The starting design is an 86-residue minibinder that lays two helices against a putative RNA-binding protein of the YhbY family, from Rhodocyclaceae. The structures and binding outcomes described here all come from computational prediction rather than measurement.

Target sequence, possibly one domain of the protein: MLDITSEQRRALRARAHGLNPVVSIAQNGLSESVMREIARSLDSHELIKIRVYNDLREEREAYLKAICDQLDAAPVQHIGKLLVVWRPATEETAPTKARPAARRARAEPRRSKRSFQN

Starting binder sequence: GEYERERRSQRNDMKEFRAAFRVLRRLYRDGGVADFDEFLDAYYELKQNAKDLLEYPIPLEPDDERFYRRAQRLLAAARRALAAAQ

Predicted complex (target, then binder):
């Protein structure tokens, strides 16, 4: 688990408020394939929101701990059914964030009207 | 069945929603945005819990619906307090 100061965590929380979730943990839970997807998302974005389809807060906290322990990420926040995690990219894992082709290919999935969320 | 599972999950979410409401209401009444980060965290917790409740395909029970409307009024007041403190 990556350690960060209270000041760092506060700044990361502020940055996270405008983010949309990029990974989901469905009813099947925190599988190896989901963990790999989270790792890739951290490599690409460093600061991410994870949507969790689990209505038990203690279980969502366990997911946050497991993710951060296994991926050496920092737990930034647990907000409702969202988890916020941060891991700075290294030279080995840093993606070319401004890579135009990758950006076009990773455009958010088609989003239907989200009326039931609002 | 699926209805019973959805209702049970919705009731669990309502417990978190009510707890988040109590936290934000206390901060709002006792000092407003005196600790801006604490207030902001409580505001977003309640706001997200409200959004999560909208994910259920079944309507809230009548008492929960009334509480939801109360919570929305608190969120509006808190949002204004946050804007004024910036």
């Amino acid at each position: 688990m990556l350690d960060i100061t209270s000041e760092q965590r506060r700044a990361l929380r502020a940055r996270a408020h405008g983010l949309n979730p990029v990974v989901s943990i469905a009813q099947n839970g925190l599988s190896e394939s989901v963990m790999r997807e989270i790792a890739r998302s951290l490599d690409s974005h460093e600061l991410i929101k994870i949507r969790v389809y689990n209505d038990l807060r203690e279980e969502r906290e366990a997911y946050l701990k497991a993710i951060c322990d296994q991926l050496d990420a920092a737990p930034v926040q647990h907000i409702g059914k969202l988890l916020v995690v941060w891991r700075p990219a290294t030279e080995e894992t840093a993606p070319t964030k401004a890579r135009p082709a990758a950006r076009r290919a990773r455009a958010e999935p088609r989003r239907s009207k989200r009326s039931f969320q609002n | 069945g699926e209805y019973e599972r959805e209702r049970r999950s919705q009731r669990n979410d309502m417990k978190e929603f009510r707890a988040a409401f109590r936290v934000l209401r206390r901060l709002y009444r006792d000092g407003g945005v005196a600790d801006f980060d604490e207030f902001l965290d409580a505001y977003y917790e309640l706001k997200q819990n409200a959004k999560d409740l909208l994910e259920y395909p079944i309507p809230l029970e009548p008492d929960d619906e009334r509480f939801y409307r109360r919570a929305q009024r608190l969120l509006a007041a808190a949002r204004r307090a946050l804007a004024a403190a910036q």

The binder's first helix faces the target's D55 loop and the arginines beyond it. Binder S9 and N12 hydrogen-bond to target D55, while binder D13 lies near that aspartate and pairs with target K81. Binder E16 forms salt bridges with target R57 and R60.

Along the second helix, binder D37 and D41 pair with target R10 and R13, and binder L40 and Y44 rest against target H17. Binder E45, Q48 and D52 follow the target stretch from I79 to L82, with E45 also reaching target R57, and D52 and E55 reaching target R51. Every mutation below is made in the binder, and each candidate is compared with the current lead, initially this design.

The first candidate, S9Y+E16Y+Q48F, is far inferior by the score. The model cannot place it reliably on the target. Aromatic rings replace a serine bonded to target D55, a glutamate paired with target R57 and R60, and a glutamine fitted against target I79, G80 and L82. Lost polar pairing and added bulk are both plausible causes.

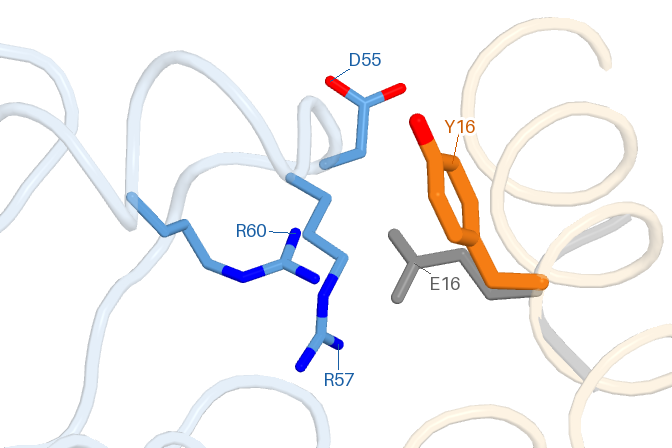
E16Y overlaid on the earlier pose near target D55, R57 and R60, with the old side chain gray, the new one orange and target residues blue. The close-ups each come from a single predicted structure, whose polar contacts are dashed; the text follows the consensus of the predictions, so the two can differ.

D13S is superior by the score and becomes the current lead. The aspartate pairs with target K81, but at the price of sitting close to the like charge of target D55. Serine still reaches K81, now by a hydrogen bond, and the likely benefit is relief of that repulsion. Nearby, binder N12 settles against D55, while binder Y56 loses its hydrogen bond to K81.

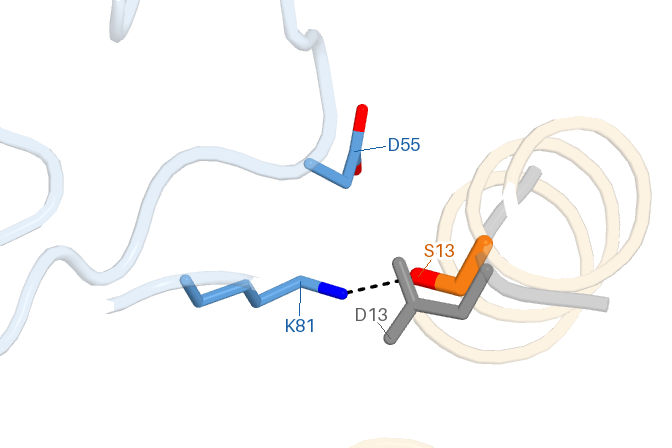
D13S with target D55 and K81.

Y44L leaves the score essentially unchanged and is not kept. The tyrosine lies against target H17, whereas the smaller leucine only grazes H17 and I79. The ring's contact therefore appears dispensable.

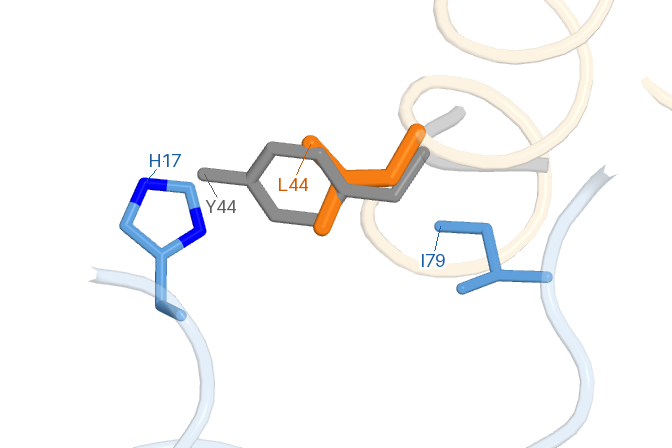
Y44L with target H17 and I79.

With E16R+D37N+Y44L, the candidate is far inferior by the score. No dependable binding geometry emerges. Position 16 now presents a positive charge to target R57 and R60, and position 37 gives up the charge that pairs with target R10. Since Y44L is tolerated alone, suspicion falls on the other two mutations.

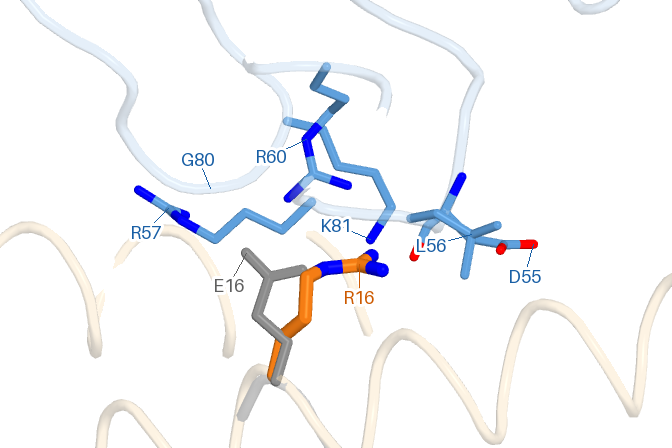
E16R overlaid on the earlier pose, with target residues including D55, R57 and R60.

S9E+E16A+D41G also proves far inferior by the score. Its placement is uncertain, so only the old contacts offer clues. The mutations put an acid where the serine meets target D55 and remove the carboxylates serving target R57, R60 and R13. Glycine may also loosen the second helix.

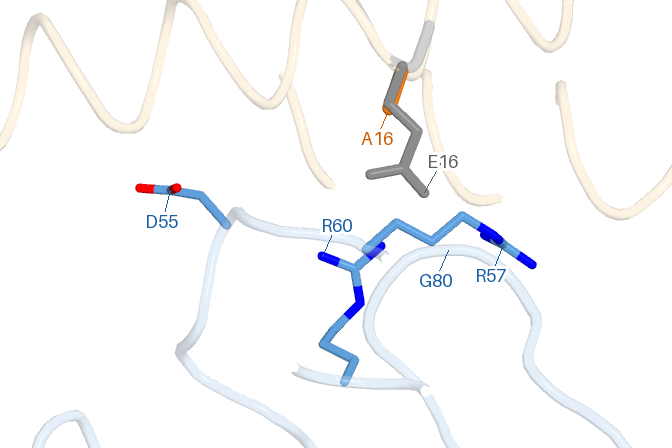
E16A overlaid on the earlier pose near target D55, R57, R60 and G80.

For N12R, the score is about level with the current lead, which stays in place. The asparagine hydrogen-bonds to target D55 and touches L56. Arginine makes a salt bridge to D55, but the L56 contact disappears and binder S9 no longer leans on D55. The gains and losses may simply cancel.

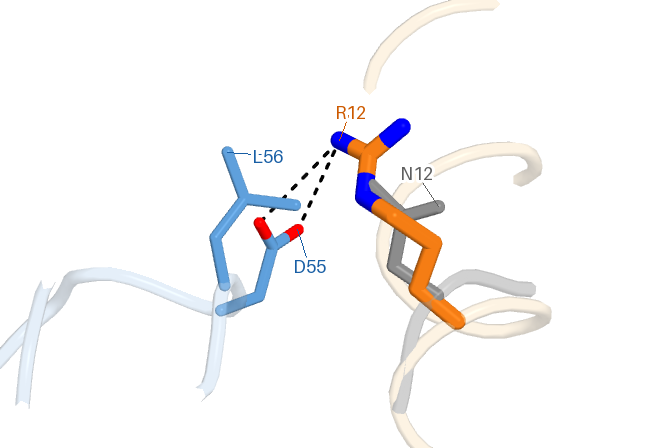
N12R with target D55 and L56.

N49L comes out inferior by the score. The asparagine only brushes target G80, while leucine presses against it, and binder Y56 regains its hydrogen bond to target K81. These added contacts do not explain the decline, although a nonpolar side chain may be a poor neighbour for the loop's polar backbone.

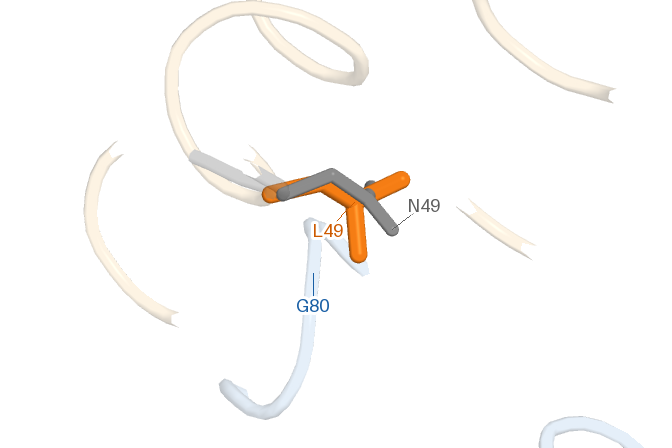
N49L with target G80.

The combination E16K+E45D+D52S is far inferior by the score. The prediction settles on no trustworthy arrangement. Lysine reverses the charge facing target R57 and R60, aspartate shortens the side chain that spans target R57 and the G80 backbone, and serine removes the acid paired with target R51. Their separate effects cannot be read from this candidate.

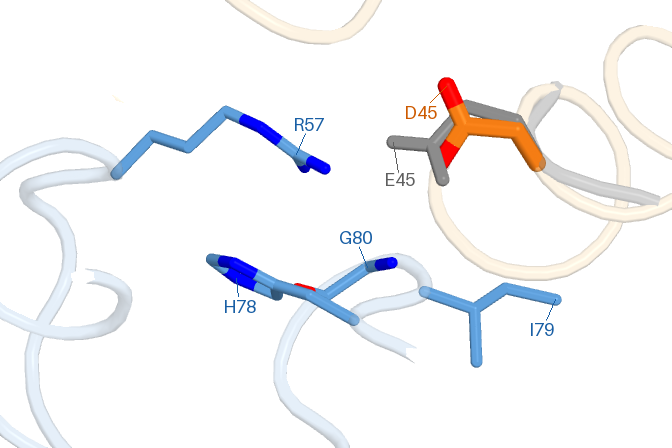
E45D overlaid on the earlier pose near target R57, H78, I79 and G80.

E16V+D37N+E55P yields a candidate far inferior by the score. Again the binder's position is unresolved. Each mutation removes an acid from a target arginine: E16 from R57 and R60, D37 from R10, and E55 from R51. Proline could additionally distort the end of the second helix.

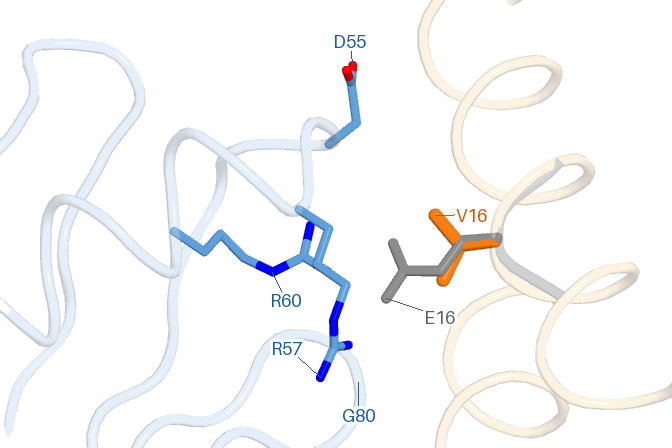
E16V overlaid on the earlier pose near target D55, R57, R60 and G80.

On its own, E45Y is far inferior by the score. The glutamate ties together two parts of the target, pairing with R57 and accepting a hydrogen bond from the G80 backbone. Tyrosine does neither and instead rests on target I79, while binder Q48 loses touch with G80. Ring packing seems a poor exchange for those directed polar interactions.

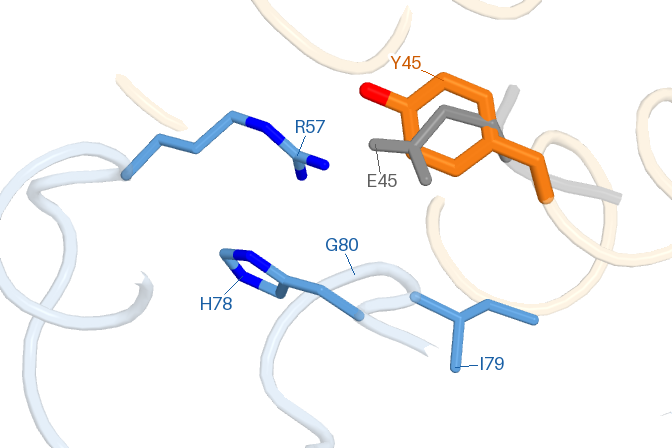
E45Y with target R57, H78, I79 and G80.

By the score, D52L is far inferior to the current lead. Leucine fills the space against target R51 and K81, but cannot reproduce the aspartate's salt bridge to R51 or its hydrogen bond to the K81 backbone. The first helix is affected too, with binder N12 switching its hydrogen bond from target D55 to K81. The aspartate probably helps hold the binder in register.

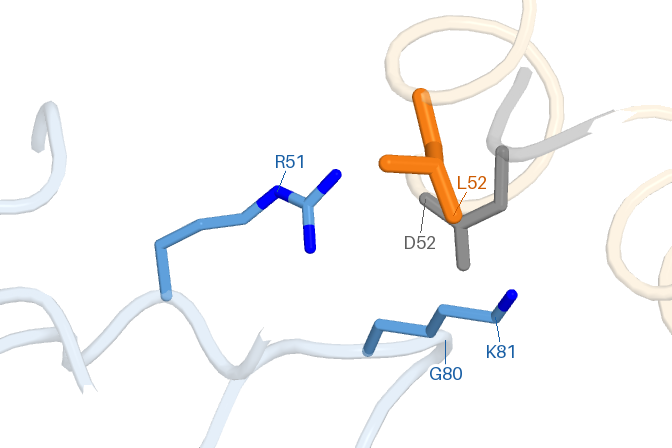
D52L with target R51, G80 and K81.

E45I is likewise far inferior by the score. Isoleucine scarcely reaches target I79, the bonds to target R57 and G80 vanish, and binder Q48 again parts from G80. An aromatic and an aliphatic replacement thus share the same losses, which suggests that this position needs a well-placed hydrogen-bond acceptor.

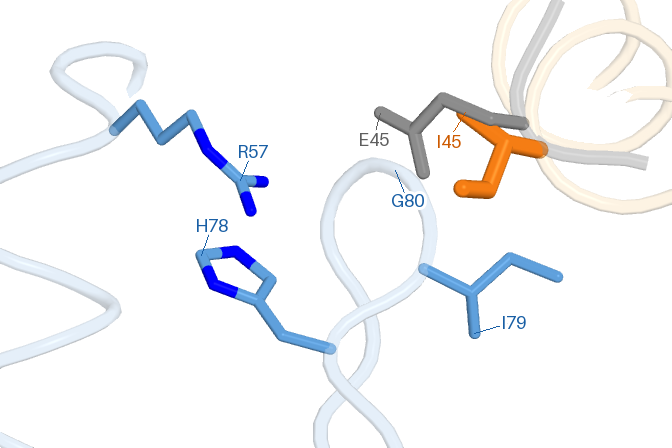
E45I with target R57, H78, I79 and G80.

The candidate carrying S9H+Y44L+E45W is far inferior by the score. It cannot be docked with any certainty. Tryptophan lacks the oxygen atoms with which the glutamate engages target R57 and G80, so the result fits the single mutations at position 45. A bulkier histidine beside target D55 may also contribute.

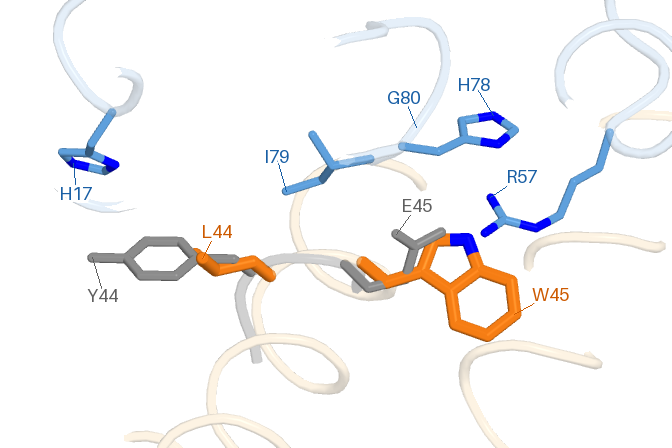
E45W and Y44L with target H17, R57, H78, I79 and G80.

Tested alone, E16K is far inferior by the score. This single mutation is enough to leave the model without a credible complex. The glutamate lies along target R57 and pairs with both it and R60, so lysine presumably turns attraction into repulsion. Loss of that pairing may also underlie the results with tyrosine, arginine, alanine and valine here, though each came with other mutations.

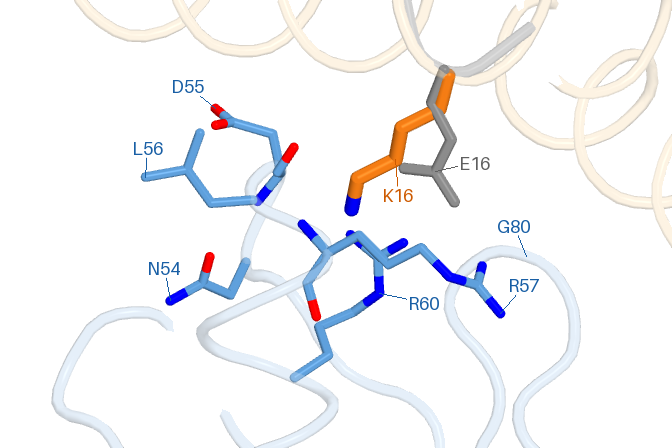
E16K overlaid on the earlier pose, with target residues including D55, R57 and R60.

N12R+Y44L+E45N is superior by the score, and all three mutations pass into the current lead. Binder R12 forms a salt bridge with target D55 while retaining contact with L56. Binder N45 hydrogen-bonds to target R57 and the G80 backbone and also touches I79, showing that a neutral amide can serve the glutamate's partners in this setting.

Binder L44 now nestles against target R13 and I79, where the tyrosine faced H17. Binder D37 and L40 also engage target R13, and binder D41 gains a salt bridge to target R9. N12R and Y44L each make little difference alone, and E45N is not tested alone, so the gain belongs to the combination, perhaps through better seating of the second helix.

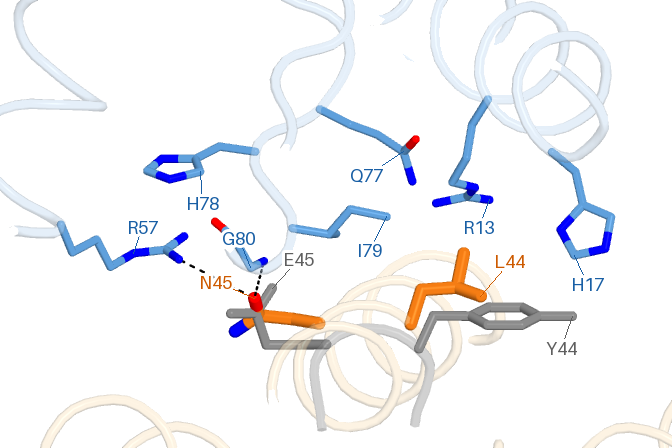
E45N and Y44L with target residues including R13, H17, R57, I79 and G80.

Against this lead, N45S+D52E+E55Y is far inferior by the score. The binder shifts on the target. Serine touches target I79 but makes neither of the asparagine's hydrogen bonds, and tyrosine finds no lasting partner in place of target R51. The longer E52 keeps the backbone bond to target K81 and adds a salt bridge to its side chain. That apparently does not compensate, as binder D37 and L40 also lose target R13, and binder D41 loses R9.

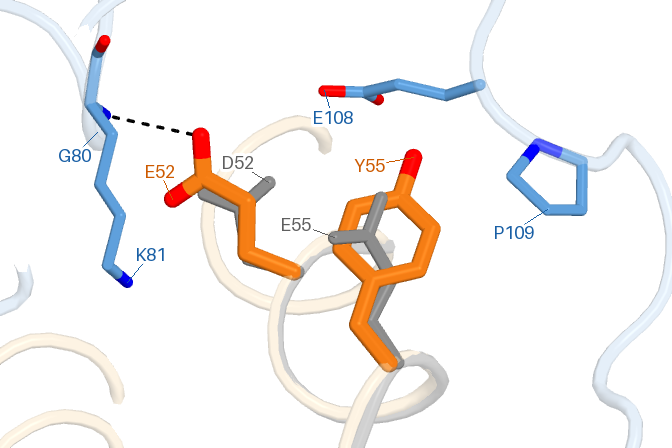
D52E and E55Y, with the old binder overlaid on the new pose, near target G80, K81, E108 and P109.

D37Y+D41Y+N45M scores as far inferior to the current lead. The binder adopts a different pose, with Y37 against target L30, M35, A66 and Q70, Y41 against target S31, and M45 just skimming target N28. The original side chains served target R9, R10, R13, R57 and G80. Replacing them together probably removes much of what specifies the original site.

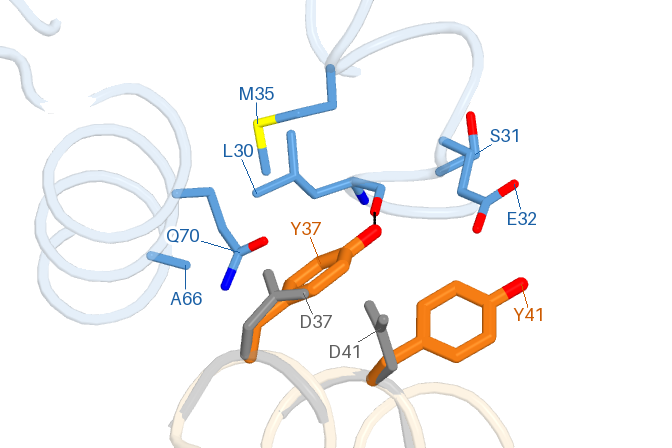
D37Y and D41Y, with the old binder overlaid on the new pose, near target residues including L30, S31, M35, A66 and Q70.

L40V makes no appreciable difference to the score, and leucine is retained. Both side chains lie against target R13, so a somewhat smaller nonpolar group seems sufficient there.

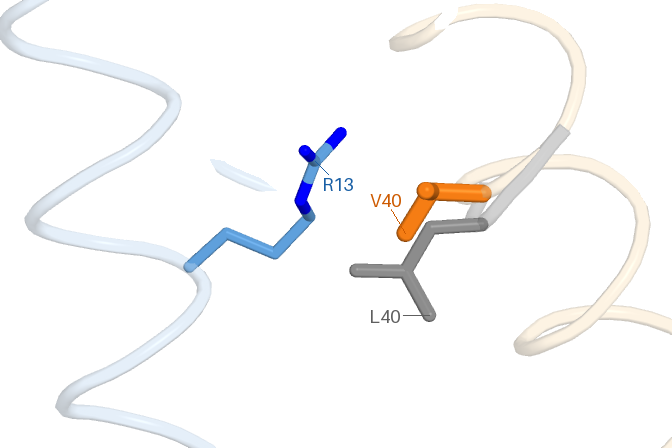
L40V with target R13.

The best design overall carries N12R+D13S+Y44L+E45N. It is far superior to the starting design by the score, and its interface is predicted with confidence.

Final binder sequence: GEYERERRSQRRSMKEFRAAFRVLRRLYRDGGVADFDEFLDAYLNLKQNAKDLLEYPIPLEPDDERFYRRAQRLLAAARRALAAAQ

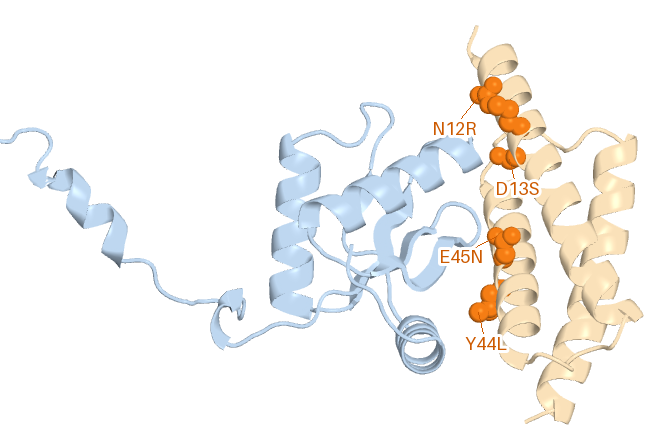
The final complex, with the target pale blue, the binder pale orange and side chains that differ from the start as orange spheres.

For this largely basic target surface, the predictions favor well-placed acids and hydrogen-bond acceptors. The clearest preferences are glutamate at binder position 16 for target R57 and R60, glutamate or asparagine at 45 for target R57 and the G80 backbone, and aspartate at 52 for the K81 backbone. Binder D37, D41 and E55 pair with target R9, R10, R13 and R51, and binder Q48 covers target I79 to L82, although these positions are varied only in combination.

Around target D55, the predictions favor neutral or positive neighbours: serine at binder positions 9 and 13, and asparagine or arginine at 12. Modest nonpolar side chains suffice at 40 and 44, against target R13 and I79. The changes to avoid are a positive charge at 16, an acid at 13 beside target D55, leucine at 49, and hydrophobic replacements at 45 or 52 that trade hydrogen bonds for packing.